Interviewer: The target is a phosphonate transporter from Spirochaetota, possibly just one domain of it.

Target sequence: MNFSDLDLFEKLIIASDDDLDAVNFGIIGINNQNNVVIYNKAEEEYSSYHRNSVVGKNLFLDIAPCMNNYMVALKFEERDSFDETIPYVLSFKVKPAPVQLRLIKKDGNGFVLIKKG

Starting binder: SLDRLYEIVIDVVREWLRENGMEEEEDGKELLELLREAFEIFEEEFREGVDEELVIRSFFQQSVNIIRQILGEEEAREIVRRIRERLQ

In silico complex, binder last:
């Protein structure tokens, strides 16, 4: 599966943990309360957080406050469905970097997908 | 204005970096580049019609986050203090 796939949400929903860990972009899955439920290997490597320390916590309040704003967190709070890619400077943990964020919410499932460059 | 805030942020950060011998260091150069990239993102948001006050506050928040992650918490607090003084 590729970062730009038009059907990426459908692929993410049926993917195994091994499938999610095989891709080269960060995958953060959140539930309808914005608590982390998926945190793949690529994102562990980028952020230096282990998934065991992240799953169950609120993404925007506890893990990545740099995304707690109108561009990211507010969309997940105010909207039930979207699939949008935006440029962003990601600044949580030790490695601020310019990225592309793909933000997806559908059917109570949310994803923040992170591609460097 | 967003432009004025960006100029102040960059001026204060450069001044701090120079005082601490970091202006020519890789981390200092990276910090300035990241702040410029964040500014460009928020400049486009403003051009696309997002409310100017919201854009300014969000750019400032992101700038503080970037400064903190590159330089550290205490360093960011001092830089923010200087920025706020210049805005008065």
């Amino acid at each position: 599966m590729n970062f730009s796939d038009l059907d990426l949400f459908e692929k993410l929903i049926i993917a195994s943990d091994d499938d999610l860990d095989a891709v080269n972009f960060g995958i953060i899955g959140i539930n309808n309360q914005n608590n982390v439920v998926i945190y793949n290997k690529a994102e562990e490597e980028y952020s230096s957080y282990h998934r065991n320390s992240v799953v169950g916590k609120n993404l925007f309040l506890d893990i990545a406050p740099c995304m707690n704003n109108y561009m990211v967190a507010l969309k997940f709070e105010e909207r039930d469905s979207f699939d949008e890619t935006i440029p962003y400077v990601l600044s949580f943990k030790v490695k601020p970097a310019p990225v592309q964020l793909r933000l997806i919410k559908k059917d109570g499932n949310g994803f923040v997908l992170i591609k460097k460059g | 204005s967003l432009d004025r805030l960006y100029e102040i942020v960059i001026d204060v950060v450069r001044e701090w970096l120079r005082e601490n011998g970091m202006e020519e260091e890789e981390d200092g150069k990276e910090l300035l580049e990241l702040l410029r990239e964040a500014f460009e993102i928020f400049e486009e948001e403003f051009r696309e019609g997002v409310d100017e006050e919201l854009v300014i506050r969000s750019f400032f928040q992101q700038s503080v986050n970037i400064i903190r992650q590159i330089l550290g918490e205490e360093e960011a607090r001092e830089i923010v203090r200087r920025i706020r003084e210049r805005l008065q």

Designer: All structures and effects on binding discussed here are computed predictions, not measurements.

Interviewer: The first trial makes L54→M, Q62→N and Q69→D in the binder's third helix. What happens?

Designer: Predicted binding is about the same, so the starting design remains our template, the best design so far. M54 rests on target Y70 as leucine does. N62 trades hydrogen bonds with target C66 and Y88 for one to V89's backbone, while D69 shifts backbone bonding from target S91 to F92 and K93. Gains and losses may cancel.

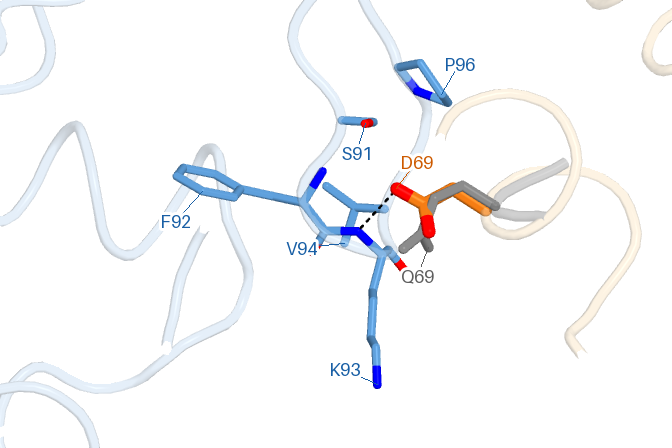
Q69→D near target S91, F92 and K93, with the old side chain gray, the new one orange and target residues blue. Each close-up shows one of several predicted models, with close polar atoms joined by dashes; the text counts only contacts that most of the models share.

Interviewer: What about E37→N, L54→V and Q62→E?

Designer: They weaken predicted binding. In helix 2, the shorter N37 only grazes target P98, which glutamate lies against. V54 still meets target Y70, but E62 bonds to target S91 instead of C66 and Y88. Either loss could contribute.

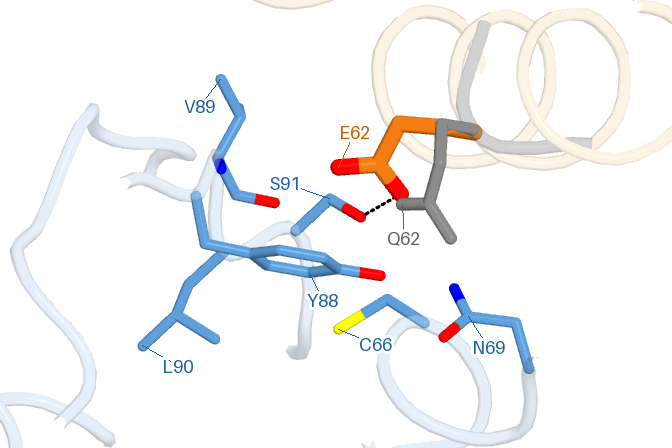
Q62→E with target C66, Y88 and S91.

Interviewer: And N65→F alone, in helix 3?

Designer: Predicted binding is much stronger, and this becomes the template. Asparagine hardly reaches target C66 and S91, whereas phenylalanine settles against P65 and C66. Its large ring probably covers nonpolar surface that the small amide leaves exposed. Binder Q69 also gains a hydrogen bond to target K93's backbone.

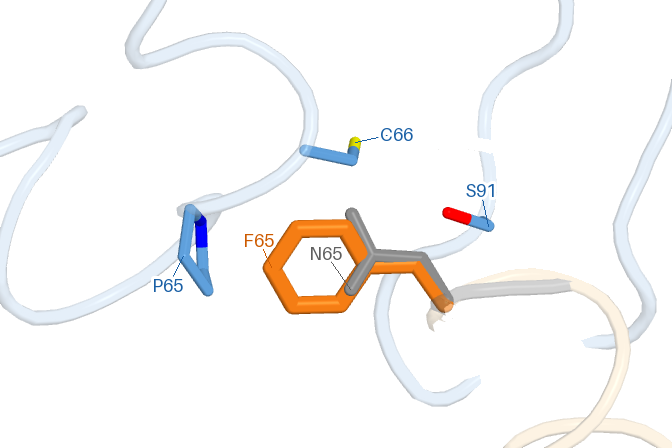
N65→F beside target P65, C66 and S91.

Interviewer: Suppose we make E26→Y, F65→R and Q69→D.

Designer: Much weaker binding is predicted. Y26 merely brushes target K95, and D69 bonds to target S91 instead of K93's backbone. R65 still lies on target P65 and C66, but a flexible, charged side chain may suit that patch poorly.

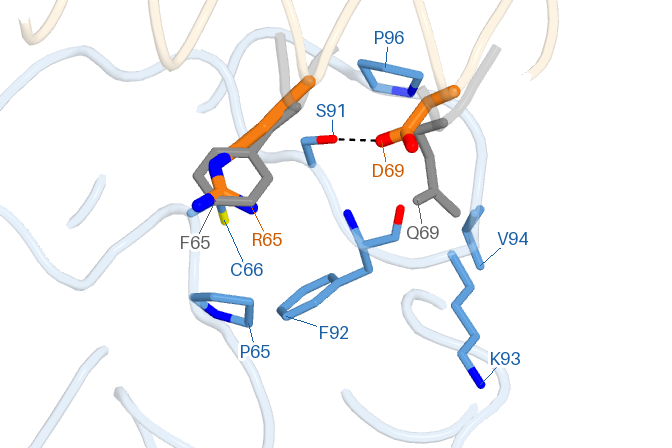
F65→R and Q69→D near target P65, C66, S91 and K93.

Interviewer: What does E75→N do in helix 4?

Designer: It leaves predicted binding essentially unchanged, and the template stays. Neither side chain makes lasting contact with the target.

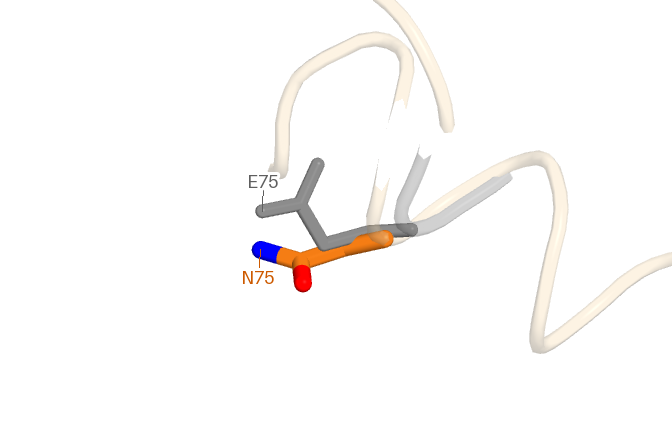
E75→N, with no target residue close enough to show.

Interviewer: How about L34→F, E37→D and I41→A, all along helix 2?

Designer: Predicted binding becomes far weaker, and the binder has no reliable placement. In the template, these positions cover target P96, A97, P98, M71, P87 and Y88. Enlarging one side chain while shortening the others may spoil that fit.

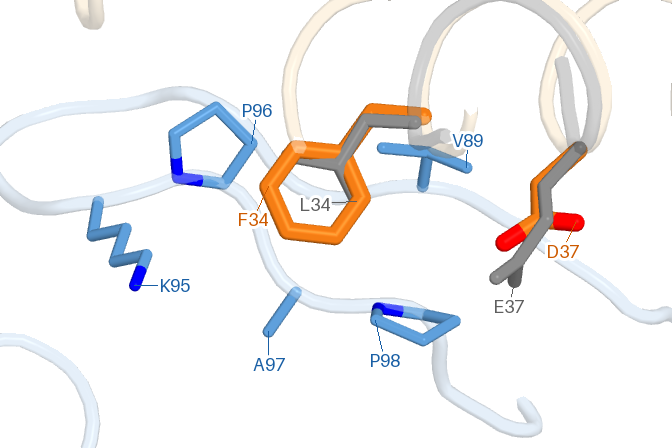
L34→F and E37→D near target P96, A97 and P98.

Interviewer: And F42→Y, E45→Y and I70→L?

Designer: The prediction is for much weaker binding, with the binder's position uncertain. The template's F42 and E45 sit against target Y70 and M71, with E45 hydrogen-bonding to Y70, while binder I70 meets target P96. The tyrosines might crowd the site, but there are no dependable new contacts to judge by.

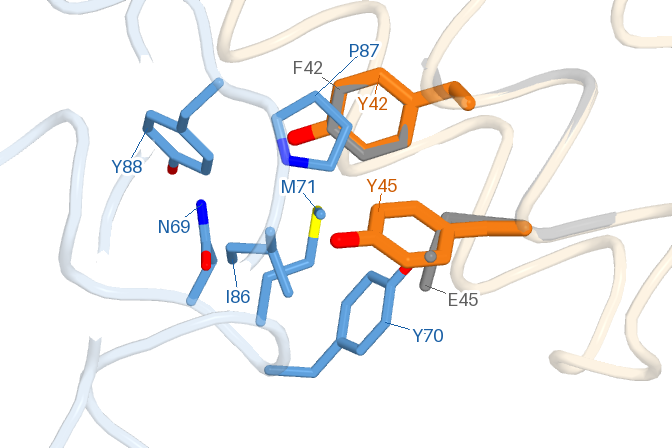
F42→Y and E45→Y near target Y70 and M71, with the variant overlaid on the earlier design's pose.

Interviewer: What comes of V9→T, E37→I and Q62→N?

Designer: Predicted binding is stronger, and all three enter the template. Position 9, in helix 1, stays off the interface. I37 keeps contact with target P98 and adds V89, nonpolar partners that should suit isoleucine. N62 hydrogen-bonds to target Y88, which glutamine by now only leans on. Either interface change could be responsible.

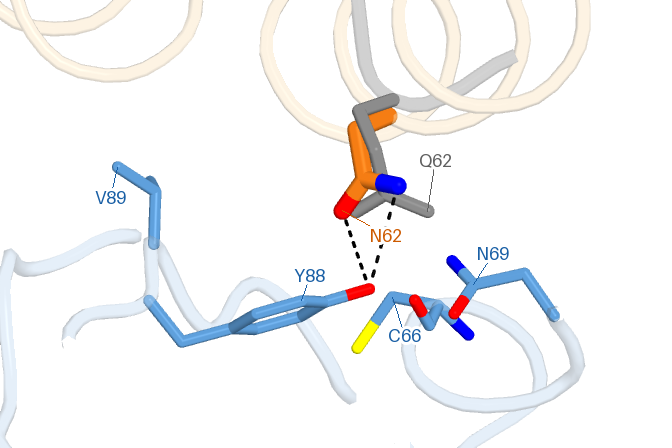
Q62→N among target C66, N69, Y88 and V89.

Interviewer: Does I10→M matter?

Designer: Predicted binding hardly moves, so we keep isoleucine. Neither residue engages the target steadily from this spot in helix 1.

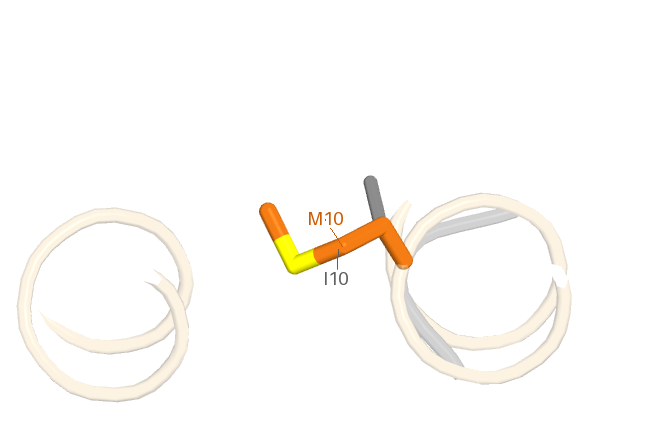
I10→M, with no target residue near enough to draw.

Interviewer: Next come A38→S, Q61→N and Q69→G.

Designer: Predicted binding stays level, and the template stands. Position 38 skims target V89 either way. The shorter N61 loses hydrogen bonds to target N69 and N68's backbone, and G69 largely releases target P96. Binder I70 gains contact with target K95, perhaps compensating.

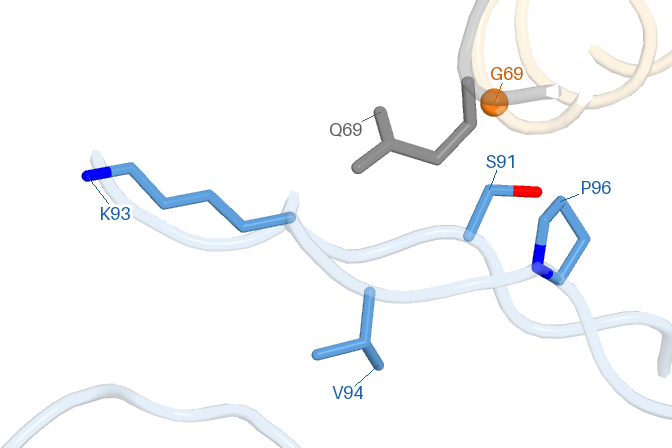
Q69→G near target S91, K93 and P96.

Interviewer: What about I41→M by itself?

Designer: That makes predicted binding much weaker. Methionine keeps target P87 and Y88 but loses M71, and binder N62 loses its bond to Y88. Both side chains are nonpolar, so isoleucine's branched shape seems to matter.

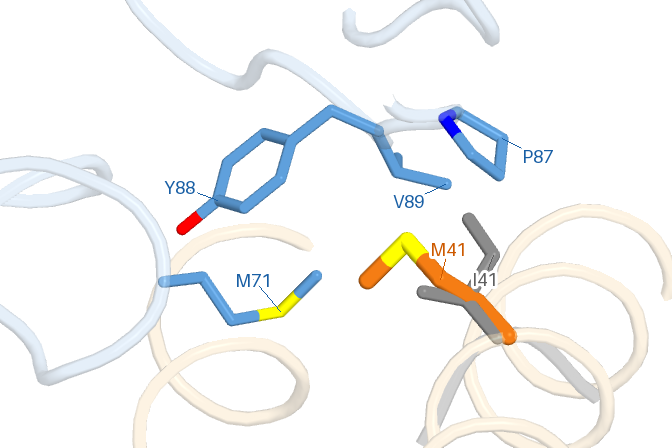
I41→M beside target M71, P87 and Y88.

Interviewer: And E45→Y, S58→L and N62→W?

Designer: Predicted binding is far weaker, with no trustworthy arrangement of the complex. The template's E45 and N62 hydrogen-bond to target Y70 and Y88 respectively, and S58 nestles against target N69 and Y70. All the replacements are bulkier, so crowding is plausible.

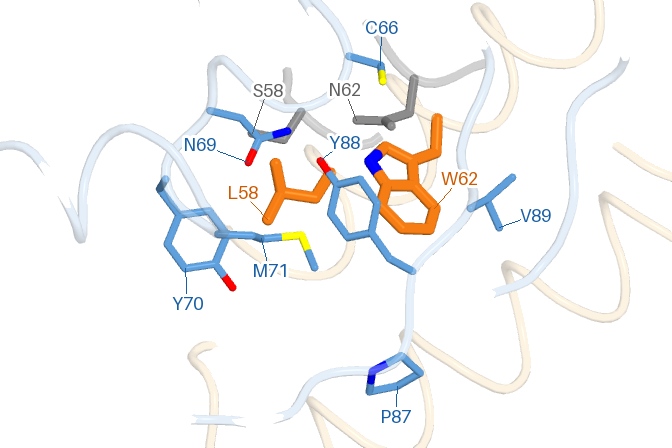
S58→L and N62→W near target N69, Y70 and Y88.

Interviewer: How do M22→L, L54→M and S58→G fare?

Designer: There is no real change in predicted binding, so none is kept. Loop position 22 stays clear of the target, and M54 preserves contact with target Y70. G58 gives up serine's contacts with target N69 and Y70, apparently at little cost in this combination.

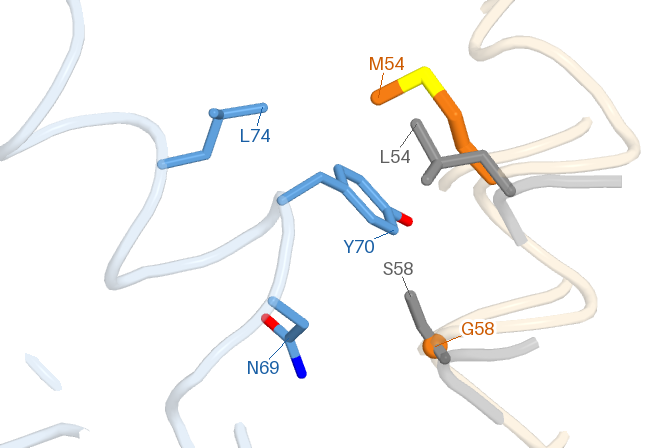
L54→M and S58→G beside target N69 and Y70.

Interviewer: Then F42→I, E45→K and F65→Q?

Designer: Predicted binding turns out much weaker. I42 and K45 still touch target Y70 and M71, but the hydrogen bond to Y70 disappears. Q65 holds target C66 and loses P65. Binder I37 also leaves target P98, and N62 stops bonding to Y88, so no single cause stands out.

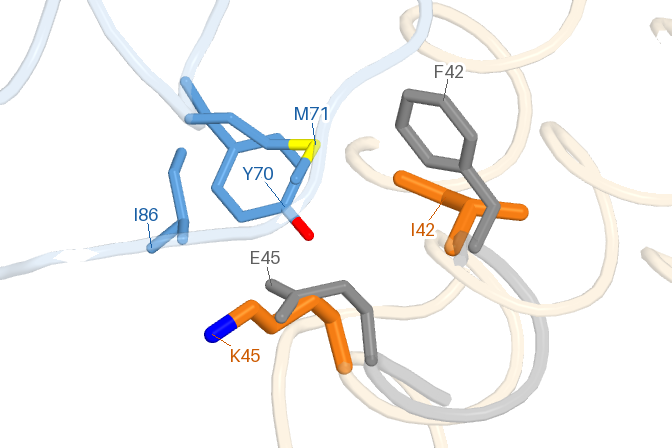
F42→I and E45→K against target Y70 and M71.

Interviewer: What follows from E30→G, S58→D and I66→Q?

Designer: Far weaker predicted binding. G30, in helix 2, forfeits a salt bridge with target K95, and Q66 puts a polar group against nonpolar target V89 and P96. D58 gains a bond to target Y70's backbone, yet binder E45 and N62 lose their hydrogen bonds and I37 loses target P98. The new bond apparently cannot offset all that.

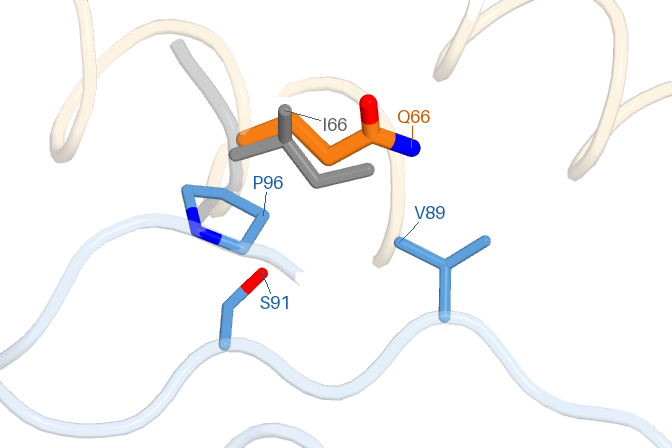
I66→Q near target V89, S91 and P96.

Interviewer: And S58→A, Q69→G and R86→E?

Designer: Together they strengthen predicted binding and become the template. A58 keeps serine's contacts with target N69 and Y70. G69 only grazes target K95 and P96, while binder I70 again picks up K95, perhaps using the freed space. E86, in helix 4, has no steady partner, and N62 loses its bond to target Y88. These contacts don't clearly explain the gain.

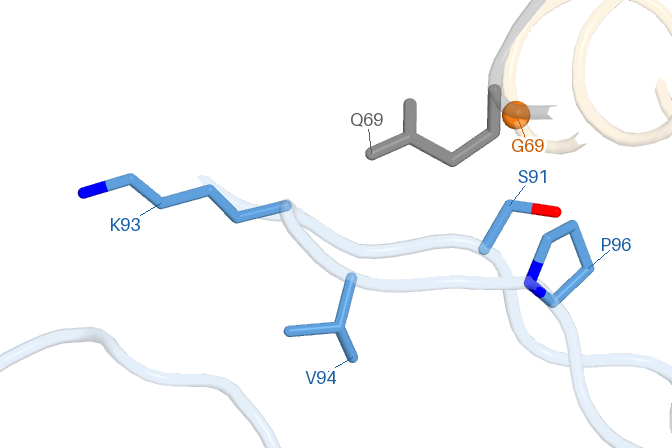
Q69→G with target S91, K93, V94 and P96.

Interviewer: Which design is best overall?

Designer: This last template, carrying V9→T, E37→I, S58→A, Q62→N, N65→F, Q69→G and R86→E. Its interface is confidently modelled, and its predicted binding is much stronger than the starting design's.

Final binder: SLDRLYEITIDVVREWLRENGMEEEEDGKELLELLRIAFEIFEEEFREGVDEELVIRAFFQNSVFIIRGILGEEEAREIVRRIREELQ

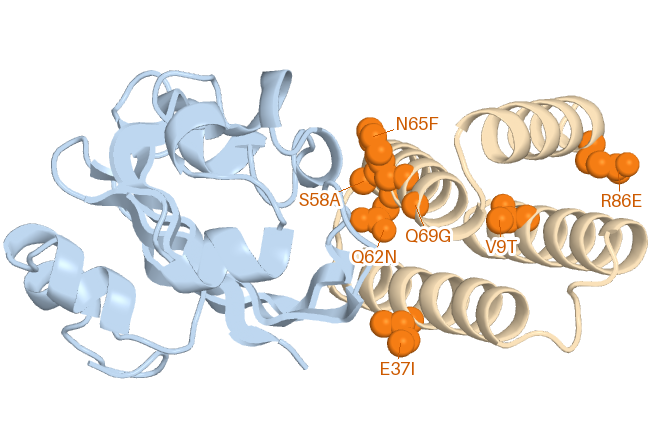
The final complex, with the target pale blue, the binder pale orange and substituted side chains as orange spheres.

Interviewer: So what does this target want from a binder?

Designer: The predictions favor closely fitted nonpolar side chains on helices 2 and 3. The clearest cases, each tested alone, are phenylalanine at binder position 65, over target P65 and C66, and isoleucine at 41, against target M71, P87 and Y88. Binder L34, I37, I66 and I70 cover target V89, K95, P96 and P98, while F42 meets target M71.

Polar partners complete the modelled interface. Binder E45 hydrogen-bonds to target Y70, Q61 to target N69 and nearby backbone, and N62 to target V89's backbone. Binder D27 and E30 form salt bridges with target K95. Small residues suffice at binder positions 58 and 69.

The predictions argue against methionine at binder position 41. Less certainly, since these substitutions come in groups, they discourage polar residues at 65 or 66, replacing E30 or E45, and bulky side chains at 58 or 62.